The starting design is a 64-residue minibinder whose two helices, joined by a loop, lie against a helical surface of the target, a cyclic nucleotide-binding protein from Bacteroidota.

Target sequence: MKQLHECISENIQIIKDDLSEIISKFQFRDLKKGEYLLMSGNKCREMAFIESGYLRMFDLADGKEITLWIGSNSSFITSLSSFVFETPNYWNIQAVTDCKLLVISRQAHFELLKRFPKWMEFDNLLLARSFALLEQSMFSQLHTTAQQRYQVLFEENPAIFNHVPLQHIASMLGIMPETLSRLRKNLSRPIS

Starting design: MTLKEKFGKYFVESVKRFIERFRKTGQKNEAIREFLEMLELYAKFYYGEKFAEEIKKEIEDFFS

The two are predicted to dock like this:
């Protein structure tokens, strides 16, 4: 739970005893590659912190997979709408690699929000960050090229290309796998 | 001011900043409307009706 402790304490000022109680509500969960944390049609009743591995969040449209996001270590992942509003969810969350997760139930999370103002502060930071990233993604998709999106991803998370099948990365970037393969070949550079 | 009220104000100001960015770039489409309406729902759930109504008005003004 060291990574979870660091993630919370780096973002809010919180006393040790309160942080320990918050972390105690998280439970270890291992997923093997290909296993699902959440399947489409189910209500999402939990939020996960990724200690290690890669999870993809995707939907099916006309039999094709559309990847919204690929989460990696020290990230939170959930079907936010379903988790918050208790509605049926249309996303799948699947392990792309073996994953070690820390999971909190919706019930425990909302109990912590009532009891700990600092947890409410942290949750609000997660929400704000999520909506800022979504806003920027919408802006980027409307005004950027495939090359630009690739380059941003490569600079921010180059390890993804070593652990996640190319087709899922391409799906997330909104391009064909062949296009991504060509971009990688033509634009690969030494890291300075 | 309560913590909930403080964060509600910050959330509304963030929505206004998103709208201003979309206005300056000339972007108006259904994806943006859906995004902003989702933010309205989150404000209602976390901060209360008052802040959701503020966001709803901002959305209506932007798309009018």
């Amino acid at each position: 739970m060291k990574q979870l402790h660091e993630c919370i304490s780096e973002n809010i000022q919180i006393i040790k005893d309160d942080l320990s109680e918050i972390i105690s509500k998280f439970q270890f969960r291992d997923l093997k590659k290909g296993e699902y944390l959440l399947m489409s049609g189910n209500k999402c009743r939990e939020m996960a912190f990724i200690e290690s591995g890669y999870l993809r969040m995707f939907d099916l449209a006309d039999g094709k997979e559309i990847t919204l996001w690929i989460g990696s270590n020290s990230s939170f992942i959930t079907s936010l709408s379903s988790f918050v509003f208790e509605t049926p969810n249309y996303w799948n969350i699947q392990a792309v690699t073996d994953c070690k997760l820390l999971v909190i139930s919706r019930q425990a999370h909302f109990e912590l929000l009532k009891r700990f103002p600092k947890w409410m502060e942290f949750d609000n930071l997660l929400l704000a960050r999520s909506f800022a990233l979504l806003e920027q993604s919408m802006f980027s998709q409307l005004h950027t090229t495939a090359q630009q999106r690739y380059q941003v991803l490569f600079e921010e998370n180059p390890a993804i290309f070593n652990h996640v099948p190319l087709q899922h990365i391409a799906s997330m970037l909104g391009i064909m796998p062949e296009t991504l393969s060509r971009l990688r070949k033509n634009l690969s550079r030494p890291i300075s | 001011m309560t913590l909930k009220e403080k964060f509600g104000k910050y959330f509304v100001e963030s929505v206004k900043r998103f709208i201003e960015r979309f206005r300056k770039t000339g972007q108006k489409n259904e994806a943006i409307r859906e995004f902003l309406e989702m933010l309205e729902l989150y404000a209602k759930f976390y901060y209360g009706e008052k802040f959701a109504e503020e966001i709803k008005k901002e959305i209506e003004d932007f798309f009018s």

The binder's first helix runs along the target from Pro117 to Phe139, and the loop reaches target Leu142. The second helix returns past target Met138 and Phe131 to a patch around target Val84 and Phe85. All structures and effects here are computed rather than measured, with each effect drawn from a comparison of predicted interfaces.

Each trial makes one replacement in the template, meaning the best binder design so far.

## Trial 1: position 29

Asn29, in the binder's loop, has no steady contact with the target. What does adding a negative charge with p.Asn29Asp do?

Result: Predicted binding is about the same, and the template stays. Aspartate finds no lasting partner either, which probably explains the indifference.

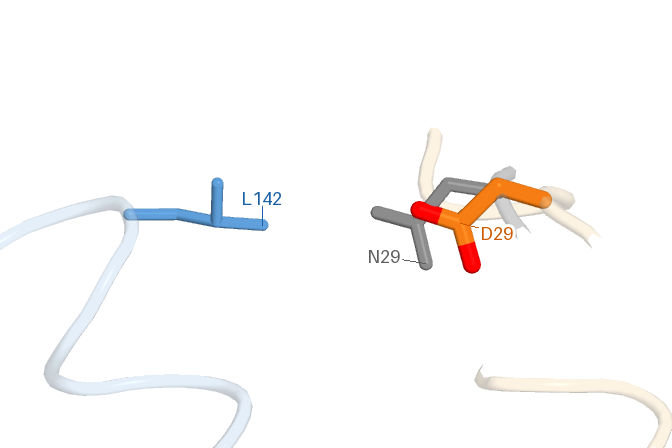
The p.Asn29Asp site near target Leu142, with the old side chain gray, the new one orange and target residues blue. Here and below, any dashes link polar atoms that lie close in one sampled model; some don't hold up in repeat predictions, and the text doesn't count them.

## Trial 2: position 42

Tyr42, in the binder's second helix, touches target Leu80, Val84, Phe85 and Phe131 and hydrogen-bonds to the backbone of target Ser81. What follows when p.Tyr42Phe removes its hydroxyl?

Result: The variant is predicted to bind more tightly and becomes the template. The hydrogen bond goes, but the ring keeps its neighbours and adds target Leu127. This largely nonpolar pocket seems to suit a ring without a polar tip.

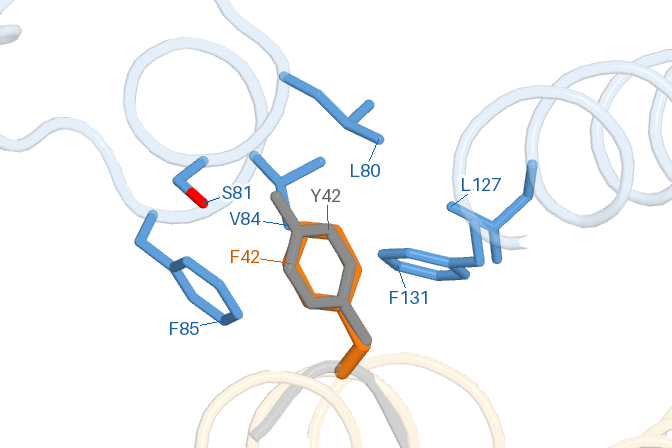
The replacement p.Tyr42Phe among target Leu80, Ser81, Val84, Phe85, Leu127 and Phe131.

## Trial 3: position 38

Met38, in the binder's second helix, rests against target Phe131. How does the aromatic replacement p.Met38Tyr fare?

Result: It is predicted to bind more weakly, so methionine stays. Tyrosine keeps the Phe131 contact and hydrogen-bonds to the backbone of target Ser81, while binder Tyr46 reaches target Phe110. These gains do not explain the decline; a rigid ring may fit less comfortably than a flexible chain.

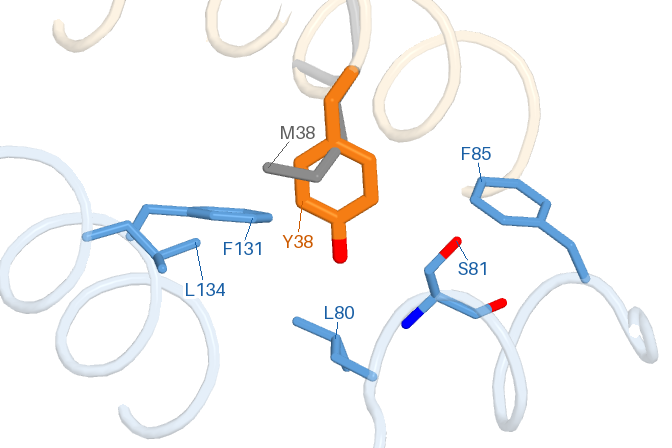
A view of p.Met38Tyr with target Ser81, Phe85 and Phe131.

## Trial 4: position 18

From the binder's first helix, Phe18 meets target Phe131, Ala132 and Glu135. What is the effect of the smaller, branched side chain in p.Phe18Ile?

Result: Little changes in predicted binding, and the template keeps Phe18. Isoleucine touches only Glu135, suggesting that a medium-sized nonpolar group can serve here without the ring's full reach.

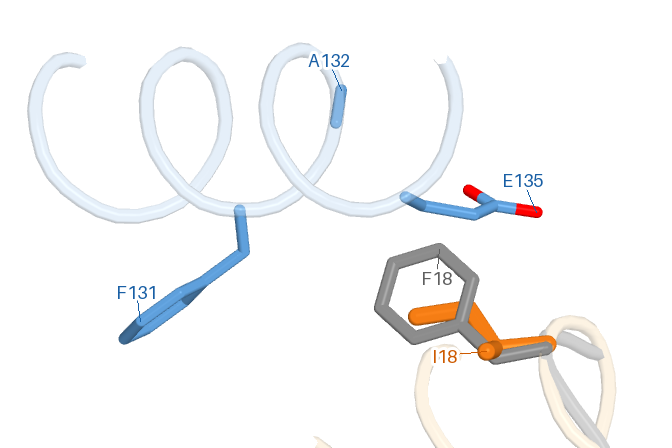
Target Phe131, Ala132 and Glu135 around p.Phe18Ile.

## Trial 5: position 21

Arg21, in the binder's first helix, forms a salt bridge with target Glu135, hydrogen-bonds to target Gln136 and lies against target Phe139. What happens with p.Arg21Trp?

Result: This design is predicted to bind far more weakly and is set aside. It cannot be placed reliably on the target, so its contacts are unknown. A bulky neutral ring presumably cannot supply arginine's charge pairing.

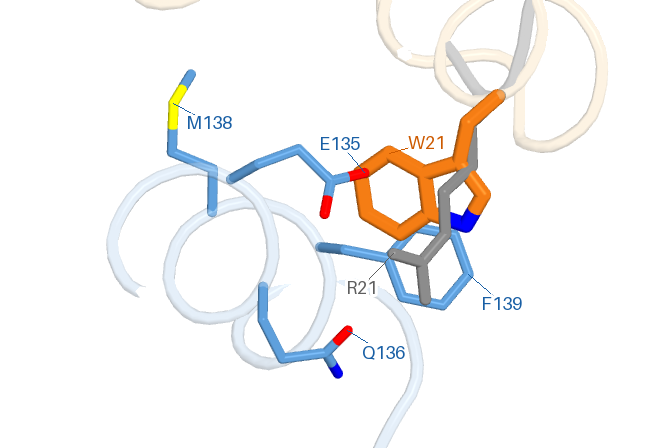
The p.Arg21Trp variant laid onto the template's pose, beside target Glu135, Gln136, Met138 and Phe139.

## Trial 6: position 25

Near the end of the binder's first helix, Thr25 touches target Phe139 and His143. Does removing a methyl group with p.Thr25Ser matter?

Result: The variant is predicted to bind about as tightly, and Thr25 is retained. Serine keeps His143 but loses Phe139, so that particular contact appears to contribute little.

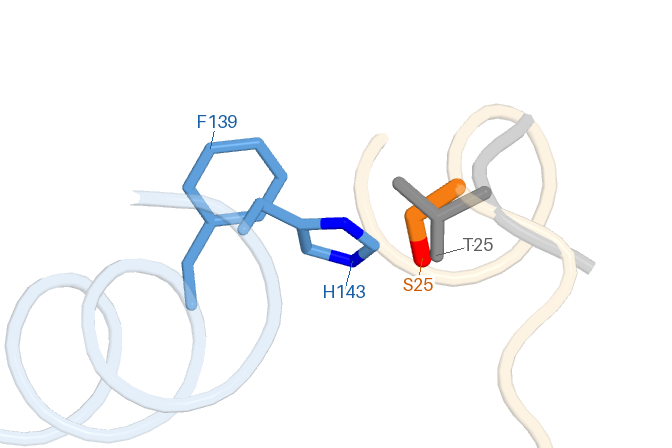
The replacement p.Thr25Ser beside target Phe139 and His143.

## Trial 7: position 42

Binder Phe42 sits among target Leu80, Ser81, Val84, Phe85, Leu127 and Phe131. How does this pocket respond to p.Phe42Asn?

Result: Far weaker binding is predicted, with no dependable bound arrangement, and Phe42 stays. A small polar amide would probably leave the pocket underfilled, whereas both tyrosine and phenylalanine offer it a broad ring.

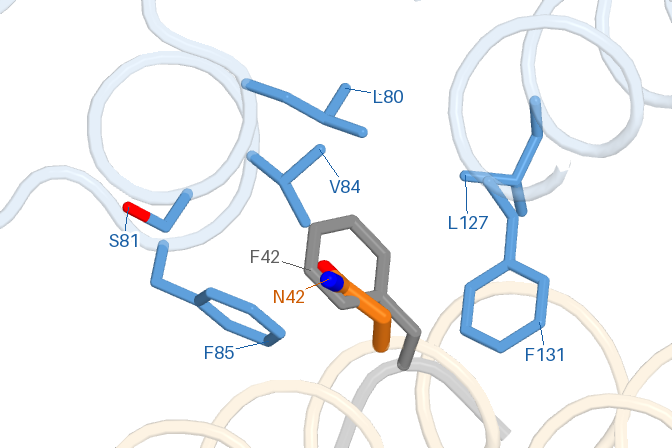
Target Leu80, Ser81, Val84, Phe85, Leu127 and Phe131 surrounding p.Phe42Asn.

## Trial 8: position 21

Binder Arg21 engages target Glu135, Gln136 and Phe139. What comes of p.Arg21Asn, which puts a neutral polar group there?

Result: With asparagine, the binder is predicted to bind far more weakly, and its position on the target is uncertain. Arg21 remains. Together with the tryptophan variant, this suggests that the site needs arginine's combination of reach and positive charge.

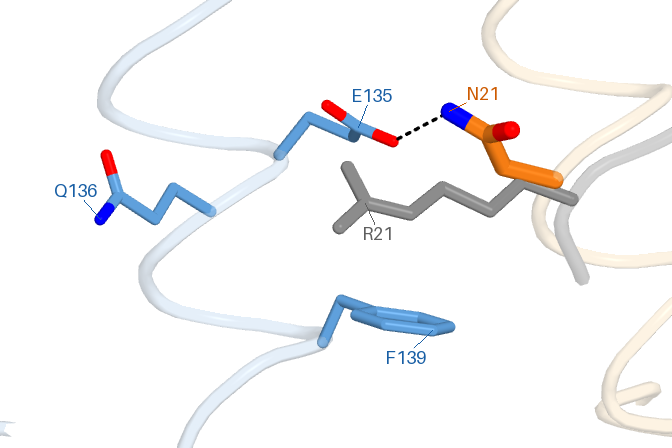
A view of p.Arg21Asn with target Glu135, Gln136 and Phe139.

## Trial 9: position 39

Leu39, in the binder's second helix, leans on target Phe131. What does the acidic replacement p.Leu39Glu do?

Result: Predicted binding is essentially unchanged, and the template keeps leucine. Glutamate still touches Phe131 but lies near the like charge of target Glu135. Binder Arg21 loses its salt bridge to Glu135 and binder Phe18 leaves Phe131, while binder Phe22 and Phe35 gain target Phe139 and Phe131, respectively. The gains may offset the losses, and the salt bridge alone may not account for Arg21's value.

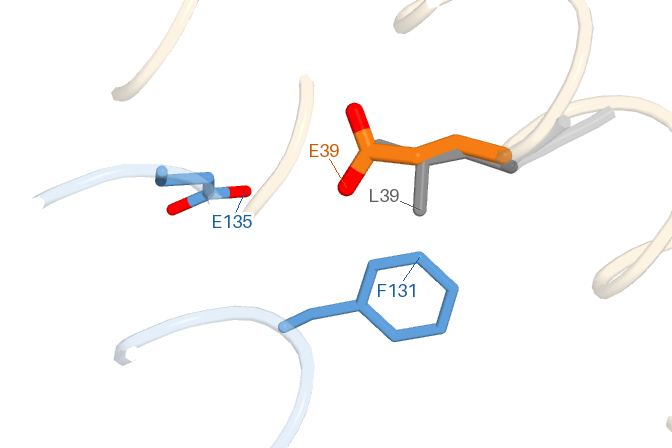
The replacement p.Leu39Glu near target Phe131 and Glu135.

## Trial 10: position 18

Binder Phe18 covers target Phe131, Ala132 and Glu135. What if p.Phe18Gly removes the side chain?

Result: The design is predicted to bind far more weakly and has no trustworthy placement, so Phe18 stays. Since isoleucine is tolerated, the likely causes are the loss of all nonpolar bulk and glycine's tendency to destabilize helices.

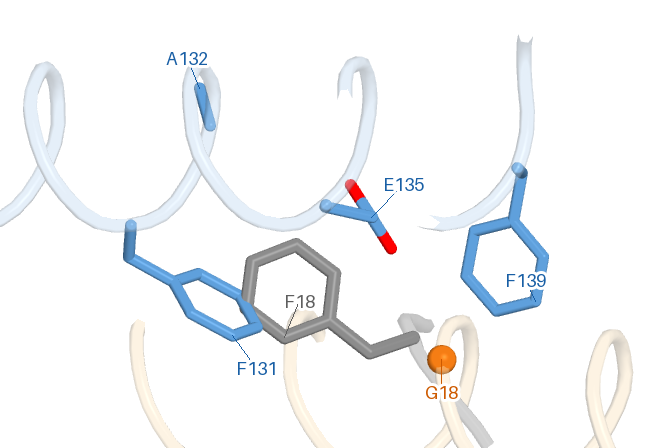
Target Phe131, Ala132, Glu135 and Phe139 around p.Phe18Gly.

## Trial 11: position 46

Tyr46, in the binder's second helix, contacts target Val84 and Leu127 and hydrogen-bonds to target Asp123. How does p.Tyr46Ile compare?

Result: Predicted binding is much weaker, leaving the template as it is. No reliable complex emerges, but isoleucine is shorter and lacks a hydroxyl, so it plausibly cannot span the surface that tyrosine covers.

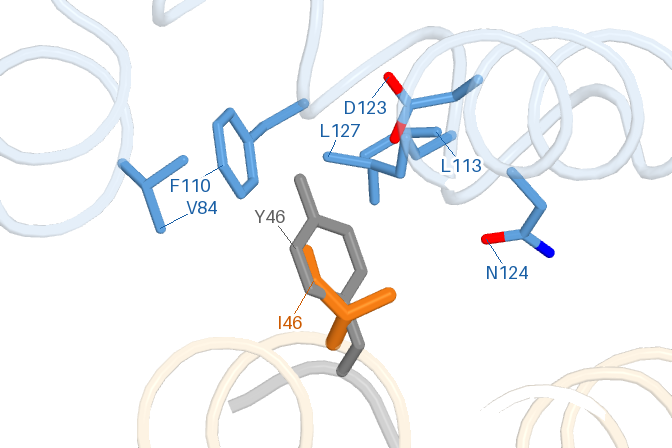
The p.Tyr46Ile site with target Val84, Phe110, Asp123 and Leu127.

## Trial 12: position 35

Phe35, in the binder's second helix, lies across target Leu134, Glu135 and Met138. What does p.Phe35Ile bring?

Result: The variant is predicted to bind more weakly and is not carried forward. Isoleucine keeps Leu134 and Met138 but misses Glu135, and binder Ile32 loses touch with target Met138. The larger ring seems to keep this region closely fitted.

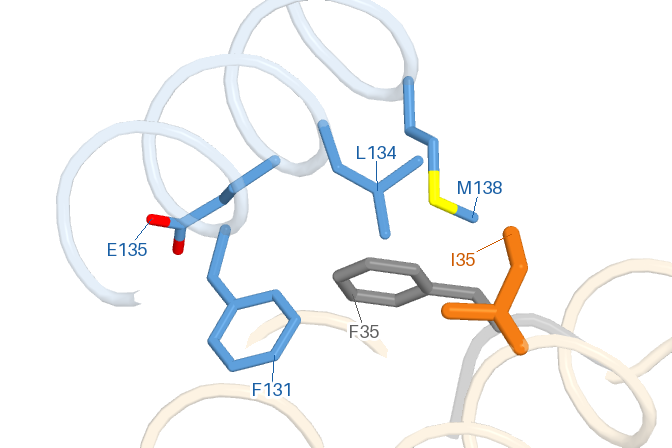
A view of p.Phe35Ile with target Phe131, Leu134, Glu135 and Met138.

## Trial 13: position 27

Gln27, in the binder's loop, touches target Leu142. What happens when p.Gln27Met exchanges its amide for a thioether?

Result: Tighter binding is predicted, and Met27 joins the template. It nestles among target Met138, Phe139, Leu142 and His143. A flexible nonpolar chain probably matches this mostly hydrophobic patch better than an amide does.

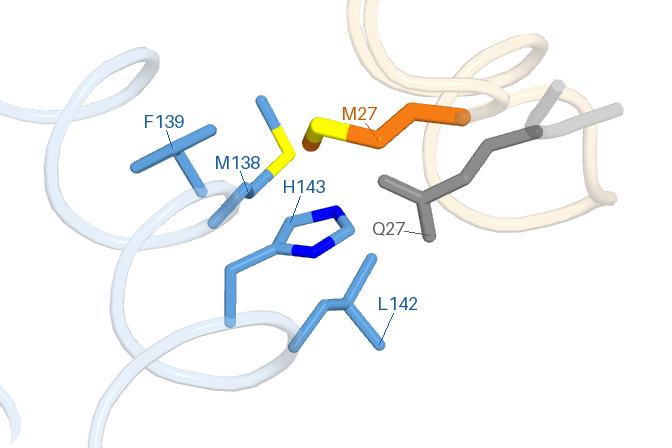
The replacement p.Gln27Met beside target Met138, Phe139, Leu142 and His143.

## Trial 14: position 38

Binder Met38 contacts target Phe131. How does p.Met38Phe, a ring without tyrosine's hydroxyl, perform?

Result: It too is predicted to bind more weakly, and Met38 is kept. Phenylalanine touches target Ser81 as well as Phe131. Because both aromatic replacements fall behind, the ring's bulk or stiffness is a likelier cause than the hydroxyl.

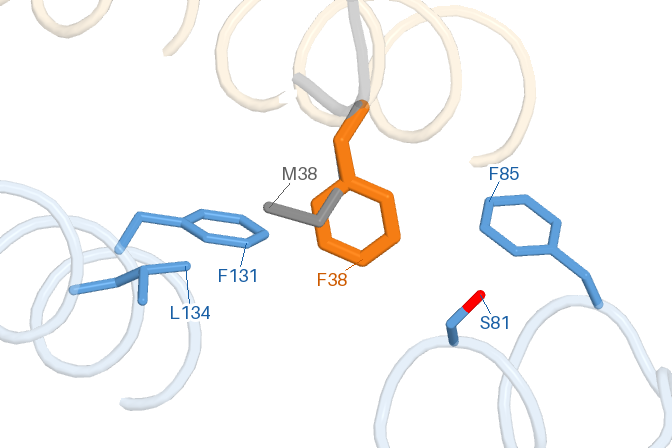
Target Ser81, Phe85, Phe131 and Leu134 around p.Met38Phe.

## Trial 15: position 27

Binder Met27 reaches target Met138, Phe139, Leu142 and His143. What is the effect of p.Met27Asn?

Result: The binder is predicted to bind far more weakly, so methionine stays. Asparagine retains only Leu142. Elsewhere, binder Thr25 gains target His143 and binder Phe7 loses target Met120. Asparagine appears too short and polar to cover the patch.

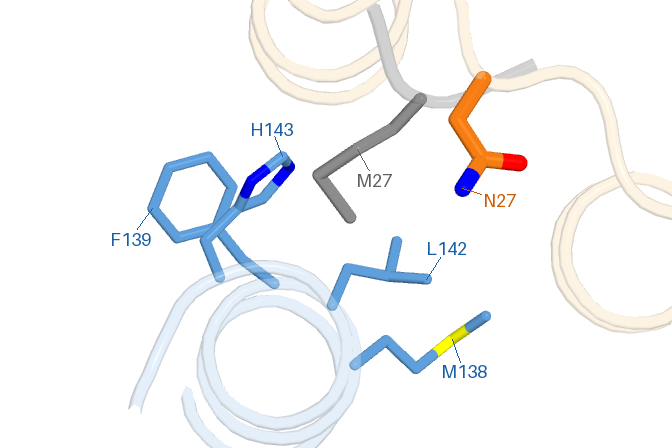
The p.Met27Asn site with target Met138, Phe139, Leu142 and His143.

## Trial 16: position 45

Phe45, in the binder's second helix, sits against target Val84, Phe85 and Phe110. How does p.Phe45Met fare there?

Result: Much weaker binding is predicted, and the template is unchanged. The bound arrangement is too uncertain to read contacts from. Methionine is also nonpolar, so the flat ring's fit against aromatic neighbours may be what matters.

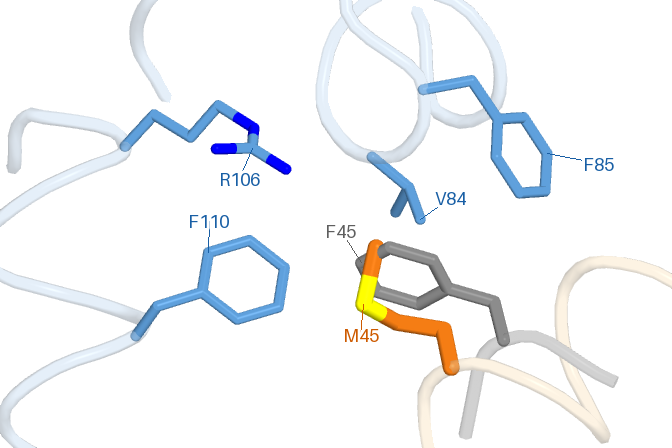
A view of p.Phe45Met with target Val84, Phe85, Arg106 and Phe110.

## Trial 17: position 14

Ser14, in the binder's first helix, makes no consistent contact with the target. What follows from p.Ser14Gln?

Result: This variant is predicted to bind far more tightly and becomes the template. Glutamine touches target Ala128 and hydrogen-bonds to its backbone, while binder Phe22 gains target Met138. The longer side chain apparently bridges a gap that serine cannot, and its greater helix preference may help.

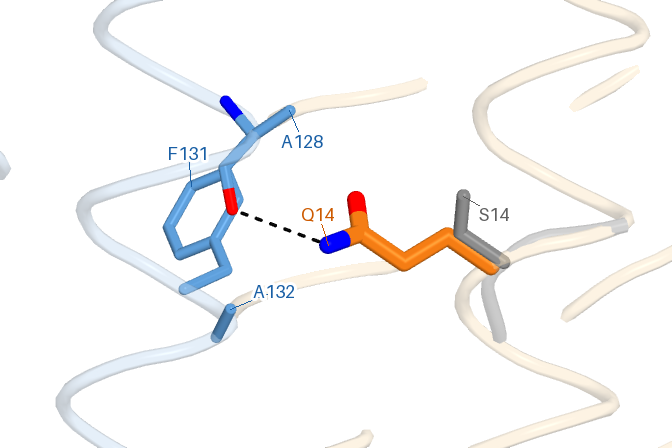
The replacement p.Ser14Gln near target Ala128, Phe131 and Ala132.

## Trial 18: position 3

At the start of the binder's first helix, Leu3 rests on target Pro117. What does a positive charge from p.Leu3Lys do?

Result: The design is predicted to bind more weakly, and Leu3 stays. Lysine gives up Pro117 and forms a salt bridge with target Glu121, but sits near target Lys118. Binder Tyr46 gains a hydrogen bond to target Asp123, and binder Phe22 loses target Met138. Lost nonpolar contact and charge repulsion may outweigh the new polar interactions.

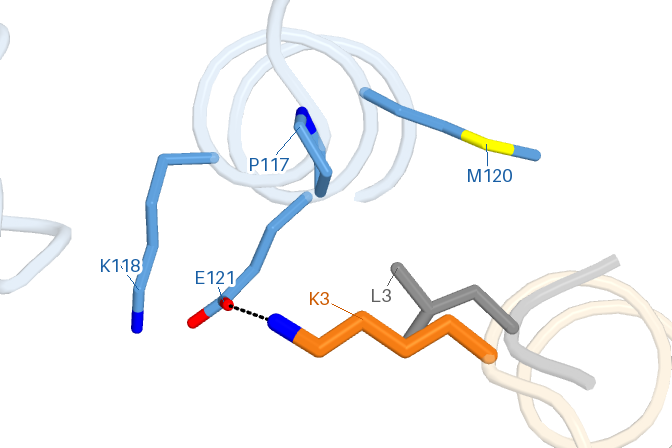
Target Pro117, Lys118, Met120 and Glu121 around p.Leu3Lys.

## The best design

The overall best design carries p.Tyr42Phe, p.Gln27Met and p.Ser14Gln. It is predicted to bind far more tightly than the starting design, and its interface is modelled with confidence.

Final sequence: MTLKEKFGKYFVEQVKRFIERFRKTGMKNEAIREFLEMLELFAKFYYGEKFAEEIKKEIEDFFS

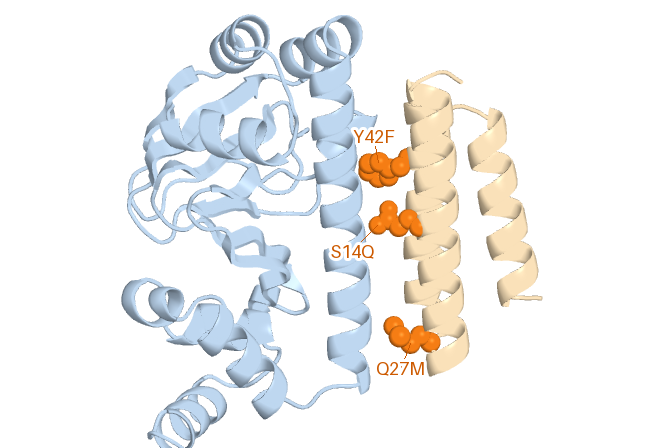
The whole final complex, with the target pale blue, the binder pale orange and side chains that differ from the start as orange spheres.

## What this target wants

The predictions favor aromatic rings at binder positions 42, 45 and 46, facing the hydrophobic surface around target Val84, with phenylalanine preferred over tyrosine at 42. Along the target helix from Ala128 to His143, they favor a binder with glutamine at 14 to reach the backbone, nonpolar bulk at 18, arginine at 21, phenylalanine at 35, and flexible methionines at 27 and 38. Leucine at binder position 3 suits target Pro117.

In the binder, the predictions argue against rings at 38, glycine at 18, lysine at 3, tryptophan at 21, asparagine at 21, 27 or 42, and the non-aromatic replacements tried at 35, 45 and 46. The replacements tried at 25, 29 and 39 make little difference. An added hydrogen bond or salt bridge does not guarantee tighter predicted binding: the side chain's shape and charge apparently must suit its surroundings too.